The binder covered a largely helical, lysine-rich face of a helicase-associated domain-containing protein from Prevotellaceae, along with the loops flanking it. All structures and outcomes here were computed rather than measured, with a model predicting and scoring each interface in silico.

Target sequence: MATVNETKWLTKYQQLKDYVEQHHQLPDKKKVENRGLLNWWKYNKKLAKLDKLSEEKLRMLQELSDSRIIKSDKKALFL

Starting antibody Fv: VH: QVQLVQSGAEVKKPGASVKVSCKAFGYTFTYYSIHWVRQAPGQGLEWVGWIRPRNGRTNYAQKFQGRVTMTRDTSISTAYMELSRLRSDDTAVYYCARASFLDYPFRIWGQGTMVTVSS VL: DIQMTQSPSSVSASVGDRVTIACRASESIDDDLNWYQQRPGKAPQLLIYAADILQSGVPSRFSGSGSGTDFTLTINSLQPEDFATYYCQQDDSLSVTFGGGTKLEIK

Predicted structure:
């Protein structure tokens, strides 16, 4: 069974994953409407820097990050 | 012990290509990104790009787009950087570095590979 | 790309001095700022990450501060081994950028 903290983490992960799948980018830091998701991402990035995330969560966040579109991908998409 | 060991120094003529290797030891190669950073003599650090060993995805600095290719061979835990159409201003020490996750921070650096481009 | 401007480009100081190095980002990078030390002929080594967190094994005379766009590296009571070049580096975006470096020389 997932703990309350595991369930909260997975809920935020899924919300951010859904956002990135739809928009192909992290939330814009200048827009308040999605600031909570960006703050959650930044918090987990800091936990990763501190070696305070499990390998499973690191893998999940890496996959989420890799689902973003980078400049070279955008060029190929629109040519 | 976690370490990155790079291939030896290279001397190349303008117009040639160079392929530098970076072999990883002491950790699961596919879990962490490899970045390449170069430094011309007497100059600062310049980011070249990264590769994700798990899936081969790359991201290159715009300056190098079209001339750099980063690859890896997961069976021998080795990343490669190939730079083509070399010119004298590509003379630099080329470092590989392991990012912990995403891009951050570079805790483990290779020893550097000197690439000299001269006629 | 996020541009990183580092100042000064060089500084001459004596053992025991306090040295401050500045780094400015072209846009907010929150606390996604790292500091590296590079001794001549060696690969860079991480000193500080997340703007103000000392990497394991780094002496407490090093400290970092700042968030957003303006960051500072401070070395208190400079030691002979601290004469090196220092680089800031942002890791907010997928495309990494370094500051131009600050060379710390013995007076």

Binder residues carry H: or L: for the heavy or light chain, and unprefixed residues are the target's. Numbering is sequential along each chain. Each design was built on the baseline, meaning the best design up to that point.

The first design, H:R52N/H:R54Y/H:F101V, ranked far lower than the start. In CDR-H2, H:R52 had formed a salt bridge with D66 and leaned on Q62, while H:R54 only grazed E63 and D66. In CDR-H3, H:F101 had covered L58, L61 and Q62. The variant could not be placed reliably. Removing two positive charges beside an acidic patch was a plausible cause, but the three edits could not be separated.

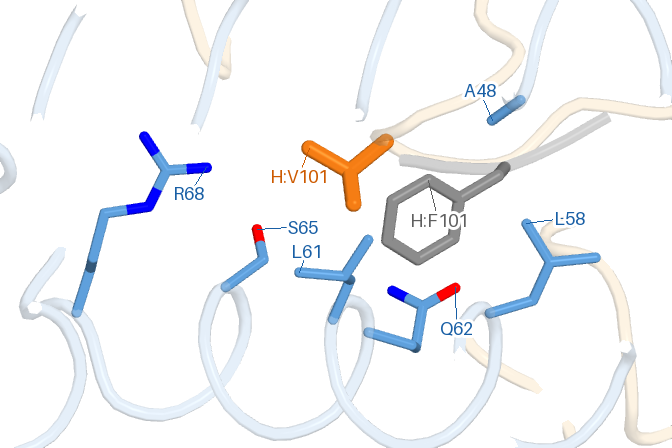
H:F101V laid onto the earlier pose near L58, L61 and Q62, with the old side chain gray, the new one orange and target residues blue. Throughout, dashed lines are the polar contacts of just the one model drawn; the text goes by what most predictions agree on, which may be fewer bonds.

H:F101L ranked higher and became the baseline. The leucine kept contact with L58 and Q62 but not L61, and the pose shifted. H:W50 and H:N59 picked up I69 and H:Y104 reached A48, while H:N55 lost its hydrogen bond to D66 and H:R57 lost its links to R68 and D73. A smaller side chain that was still hydrophobic may have let the heavy chain settle more comfortably against the helices.

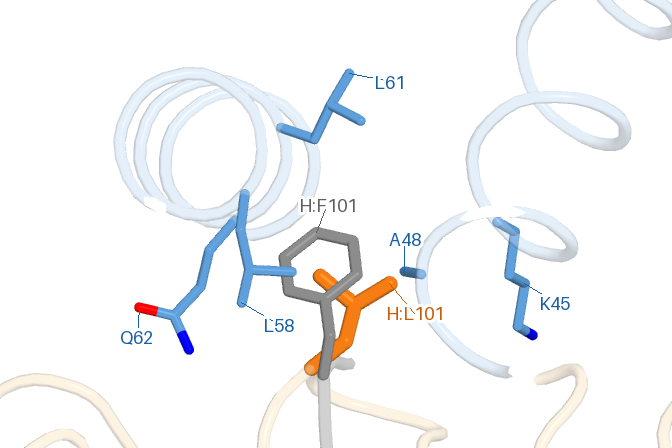
H:F101L beside L58, L61 and Q62.

H:D103N was predicted to be tolerated, with no real change in rank, and was not kept. Neither side chain held a steady target contact from this CDR-H3 position. Nearby, H:Y104 traded packing on A48 for K45, L:Y49 reached L50, and L:D91 lost its salt bridge to K45. The charge seemed dispensable in this pose.

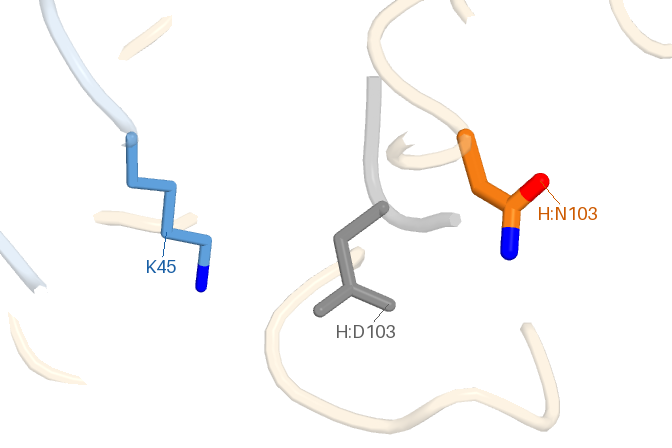
H:D103N shown with K45.

With H:R54Y alone, the modelled interaction got weaker. In the baseline, the arginine formed a salt bridge with E63, whereas tyrosine simply rested against R59 and E63. A neutral ring apparently could not make up for the lost charge pair.

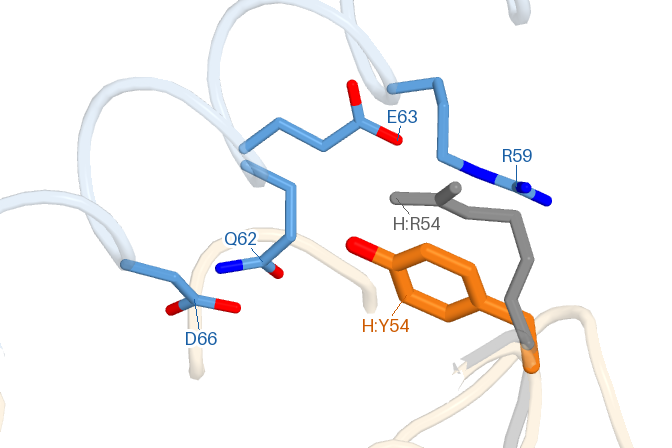
H:R54Y near R59, E63 and D66.

H:Y104F left the ranking about level, and the baseline stood. This CDR-H3 tyrosine had hydrogen-bonded to the A48 backbone and lain against A48 and K49. Phenylalanine, lacking the hydroxyl, kept no steady contact. The hydroxyl probably helped position the ring, but those contacts seemed to contribute little overall.

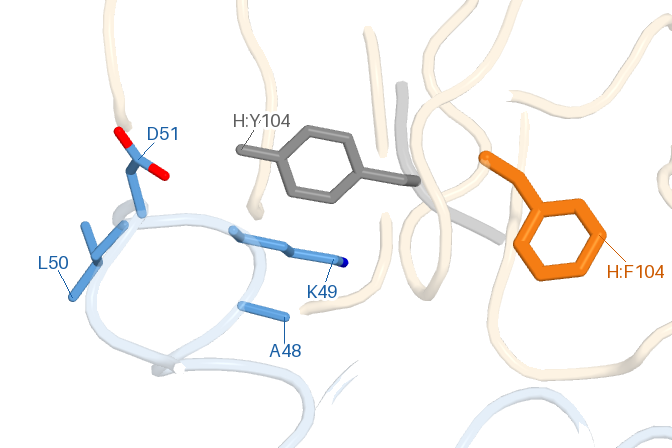
H:Y104F next to A48 and K49.

H:R52G was predicted to be severely damaging. Glycine removed the side chain that had lain along Q62 and paired with D66, and no dependable pose remained. As a single edit, this pointed directly at position 52. The likely loss was a long, positive side chain able to reach the aspartate, although glycine may also have loosened the loop.

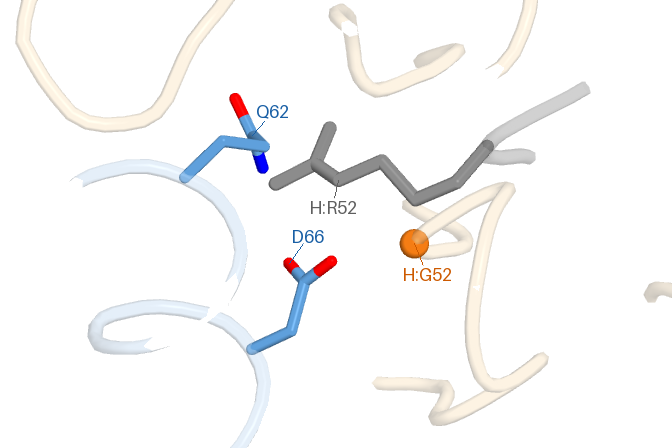
H:R52G facing Q62 and D66.

H:Y104E/L:D92E/L:L94Y was inferior to the baseline by the score. H:E104 still touched A48 and K49 but lacked the backbone hydrogen bond. In CDR-L3, the longer L:E92 kept the K42 salt bridge and added one to K29. L:Y94 kept R68, exchanged I69 for I70 and hydrogen-bonded to D66. Meanwhile, H:W50 and H:N59 came off I69, and L:D32 stopped packing against K45. The lost packing may have outweighed the new polar contacts, though no single edit could be blamed.

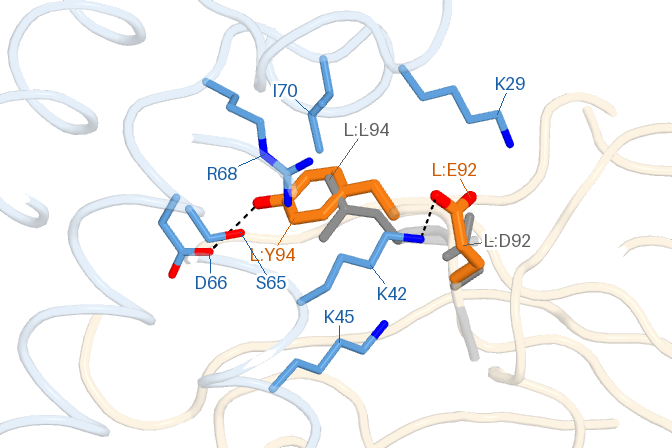
L:L94Y and L:D92E with K29, K42, D66, R68 and I70.

L:Y49Q ranked far lower. This framework tyrosine had rested against the target's K49, and the glutamine variant gave no trustworthy pose. An aromatic ring offers a broad surface to the hydrocarbon stem of a lysine, which a flexible, polar glutamine presumably could not supply. The ring may also have supported the neighbouring binder loops.

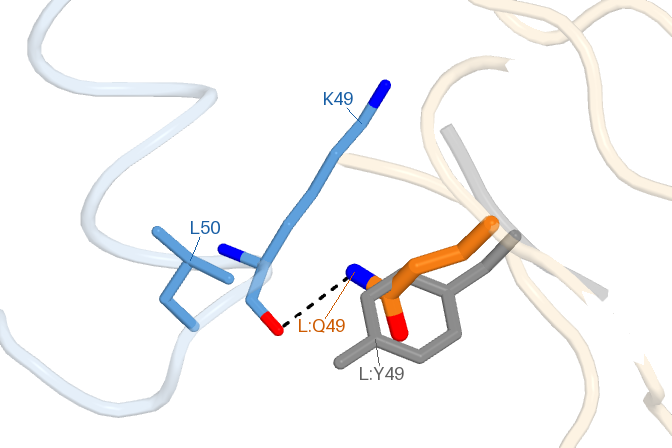
L:Y49Q beside the target's K49 and L50.

L:D92W was expected to hurt. Aspartate had formed a salt bridge with K42, while tryptophan spread over L38, W41 and K42. L:D30 and L:D32 lost their own salt bridges to K42 as well, and L:Y49 left K49. The bulky ring appeared to gain surface at the cost of disrupting the acidic cluster around K42.

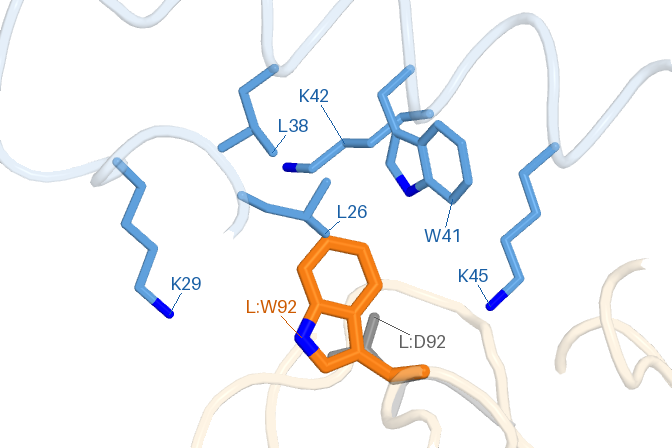
L:D92W among L38, W41 and K42.

L:D92Y also ranked lower. Tyrosine gave up the K42 salt bridge and only brushed K45. L:D32 again lost its bridge to K42, and L:Y49 and L:A50 slipped off K49 and K46, respectively. Together, the two aromatic edits suggested that a small acid suited this position better than a large ring.

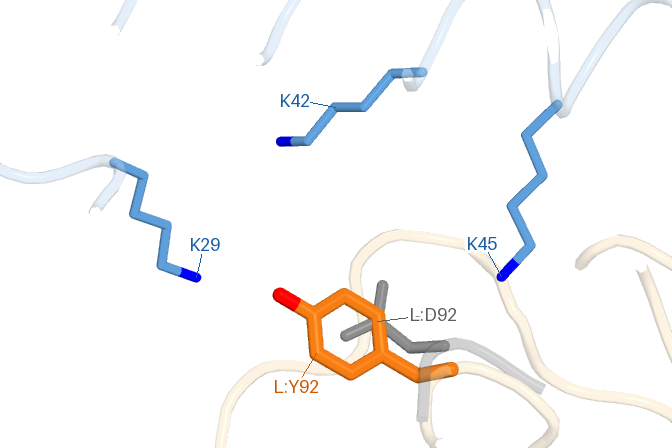
L:D92Y near K29, K42 and K45.

H:Y104H came out about even by the score and was not carried forward. Histidine preserved the contacts with A48 and K49 and added a hydrogen bond to the K49 backbone. L:D30 gained packing on K42, but L:D32 lost its K42 bridge and K45 packing, and L:A50 left K46. As with phenylalanine, local contacts changed more than the ranking did.

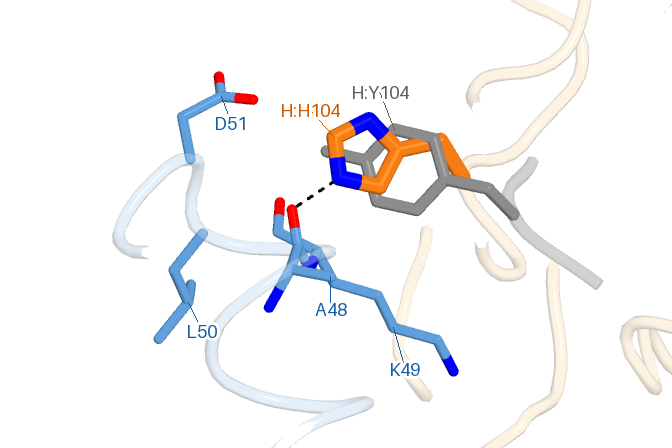
H:Y104H alongside A48 and K49.

With H:S33P/H:R57N/L:Y49I, the modelled interaction weakened. In CDR-H1, proline could not make the serine's hydrogen bond to Q62. The shorter H:N57 hardly reached D66, whose backbone the arginine had hydrogen-bonded, while L:I49 still contacted K49. The pose shifted, bringing H:R52 against D66 and L:I53 against L50 but costing H:Y104 its packing. The two missing hydrogen bonds offered a reasonable explanation, although neither loss was tested alone.

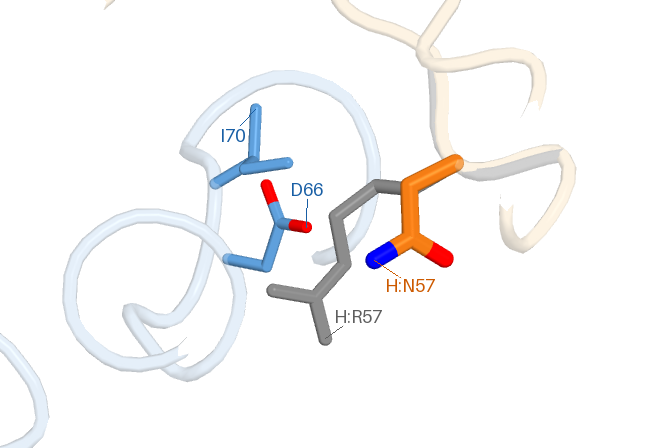
H:R57N near D66 and I70, with the old binder laid onto the new pose.

H:R52Y/H:N59L/H:L102R was far inferior by the score. Before the edits, H:R52 had paired with D66, H:N59 had touched I69, and H:L102 had no steady partner. The variant's pose was too uncertain to read. Losing the arginine could have been enough, given H:R52G, but the other edits may have contributed.

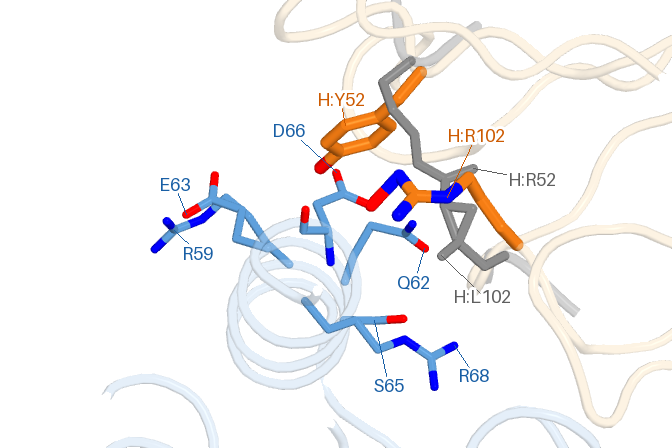
H:L102R and H:R52Y with Q62, S65, D66 and R68.

L:I53M ranked below the baseline. This CDR-L2 isoleucine had only skimmed K46 and L50, and methionine skimmed L50 alone, while L:A50 lost its contact with K46. Such small contact changes did not clearly explain the drop.

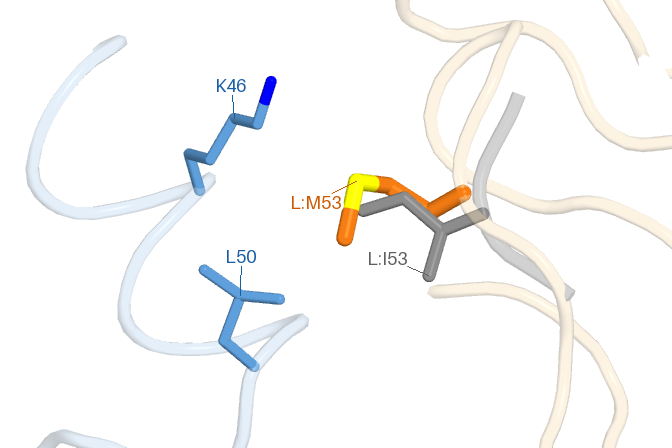
L:I53M beside K46 and L50.

H:Y104E/L:S28Q/L:D92G was expected to hurt badly. H:E104 held no steady contact, L:Q28 rested on K29 where serine had made a backbone hydrogen bond, and L:G92 had no side chain to pair with K42. In the shifted pose, H:R57 reached D73 and H:L102 met W41 and K45, but H:W50 and H:N59 lost I69. The result fitted the earlier cost of replacing L:D92, without showing how much each edit mattered.

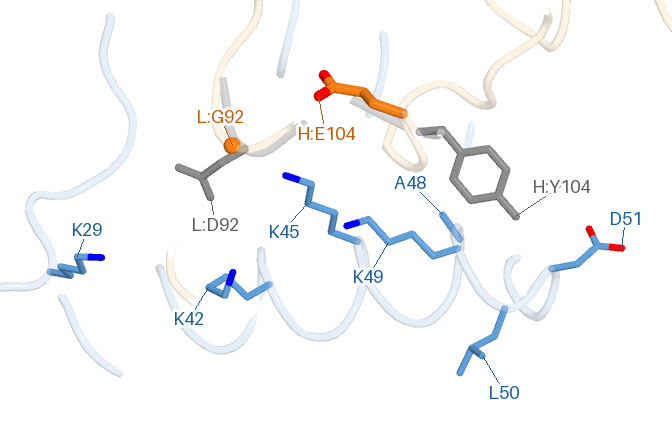
H:Y104E and L:D92G with K42, K45, A48 and K49.

H:S100L was predicted to be advantageous and became the baseline, joining H:F101L. Serine had made no steady contact, whereas leucine reached L58 and its backbone hydrogen-bonded to Q62. The pose moved, so that H:Y31 engaged R59 and Q62 and H:R54 switched its salt bridge from E63 to D66. H:W50 left I69 and H:R52 left Q62. Placing a hydrophobic side chain near a target leucine made chemical sense, though the benefit may equally have come from the repositioning.

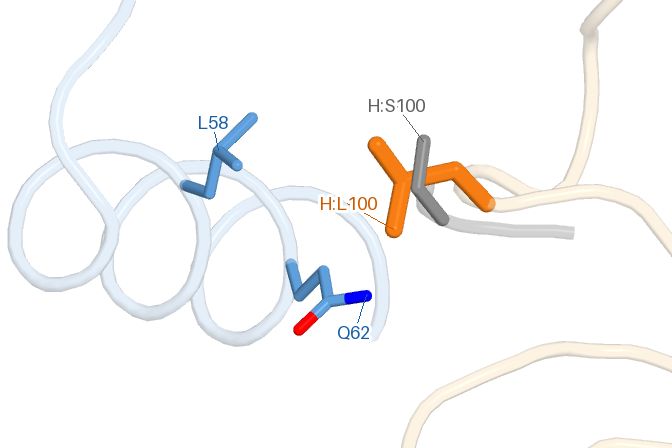
H:S100L next to L58 and Q62.

With H:T58Y/H:L102S/L:S28E, the modelled interaction got stronger, and all three edits entered the baseline. In CDR-H2, threonine had scarcely reached I70, while tyrosine lay against K71 and S72 and formed a backbone-to-backbone hydrogen bond with K71. H:S102 gave up only glancing contacts with S65 and D66, and L:E28 kept the backbone hydrogen bond to K29. Elsewhere, H:N59 lost I70 and L:E27 lost a salt bridge to K30. The new contacts along the target loop were the most visible gain, but the tyrosine was never tested alone.

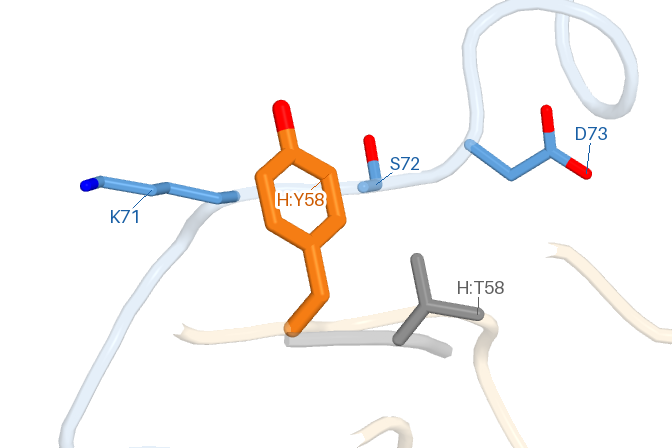
H:T58Y along K71, S72 and D73.

H:R57D/H:L101M/H:Y104R ranked far lower. H:R57 had hydrogen-bonded to the backbones of D66 and I69 and touched K71, H:L101 had sat against W41 and Q62, and H:Y104 had engaged A48 and K49. No reliable pose emerged afterwards. Aspartate cannot donate hydrogen bonds as arginine does, and a positive charge at H:104 would face lysines, so either could have contributed, as could the methionine.

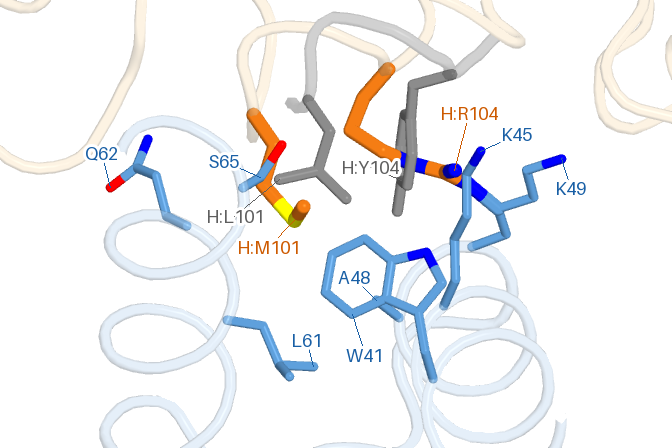
H:Y104R and H:L101M with W41, A48, K49 and Q62.

The best design overall was therefore H:T58Y/H:S100L/H:F101L/H:L102S/L:S28E. It ranked far higher than the start, and its interface was predicted with confidence.

Final sequence: VH: QVQLVQSGAEVKKPGASVKVSCKAFGYTFTYYSIHWVRQAPGQGLEWVGWIRPRNGRYNYAQKFQGRVTMTRDTSISTAYMELSRLRSDDTAVYYCARALLSDYPFRIWGQGTMVTVSS VL: DIQMTQSPSSVSASVGDRVTIACRASEEIDDDLNWYQQRPGKAPQLLIYAADILQSGVPSRFSGSGSGTDFTLTINSLQPEDFATYYCQQDDSLSVTFGGGTKLEIK

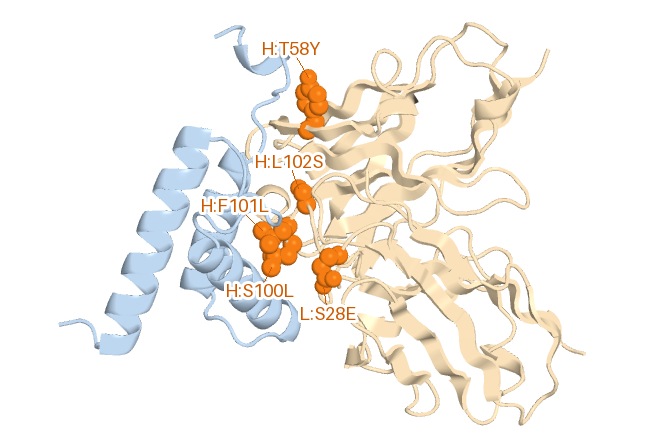
The whole final complex, with the target pale blue, the binder pale orange and side chains that differ from the start as orange spheres.

Overall, the predictions favored a binder that matched two oppositely charged regions. Around D66, they favored long, positive CDR-H2 side chains, above all H:R52 and also H:R54, with H:R57 hydrogen-bonding to the target backbone. Opposite K29, K42, K45, K46 and K49, they favored an acidic light chain carrying L:D30, L:D31, L:D32, L:D91 and L:D92, although only L:D92 was probed.

Between those regions, they preferred leucines at H:100 and H:101, which ended up around Q62 and W41. They also favored keeping tyrosine at L:49 against K49 and isoleucine at L:53 beside L50. Tyrosine at H:58 extended the interface along K71 and S72, with support only from a combined design. H:104 was more forgiving, accepting phenylalanine or histidine in place of tyrosine.

The changes to avoid, by these predictions, were removing the CDR-H2 arginines, exchanging L:Y49 for a flexible polar side chain, and putting a bulky aromatic at L:92. At both H:54 and L:92, giving up a salt bridge for extra aromatic packing ranked lower.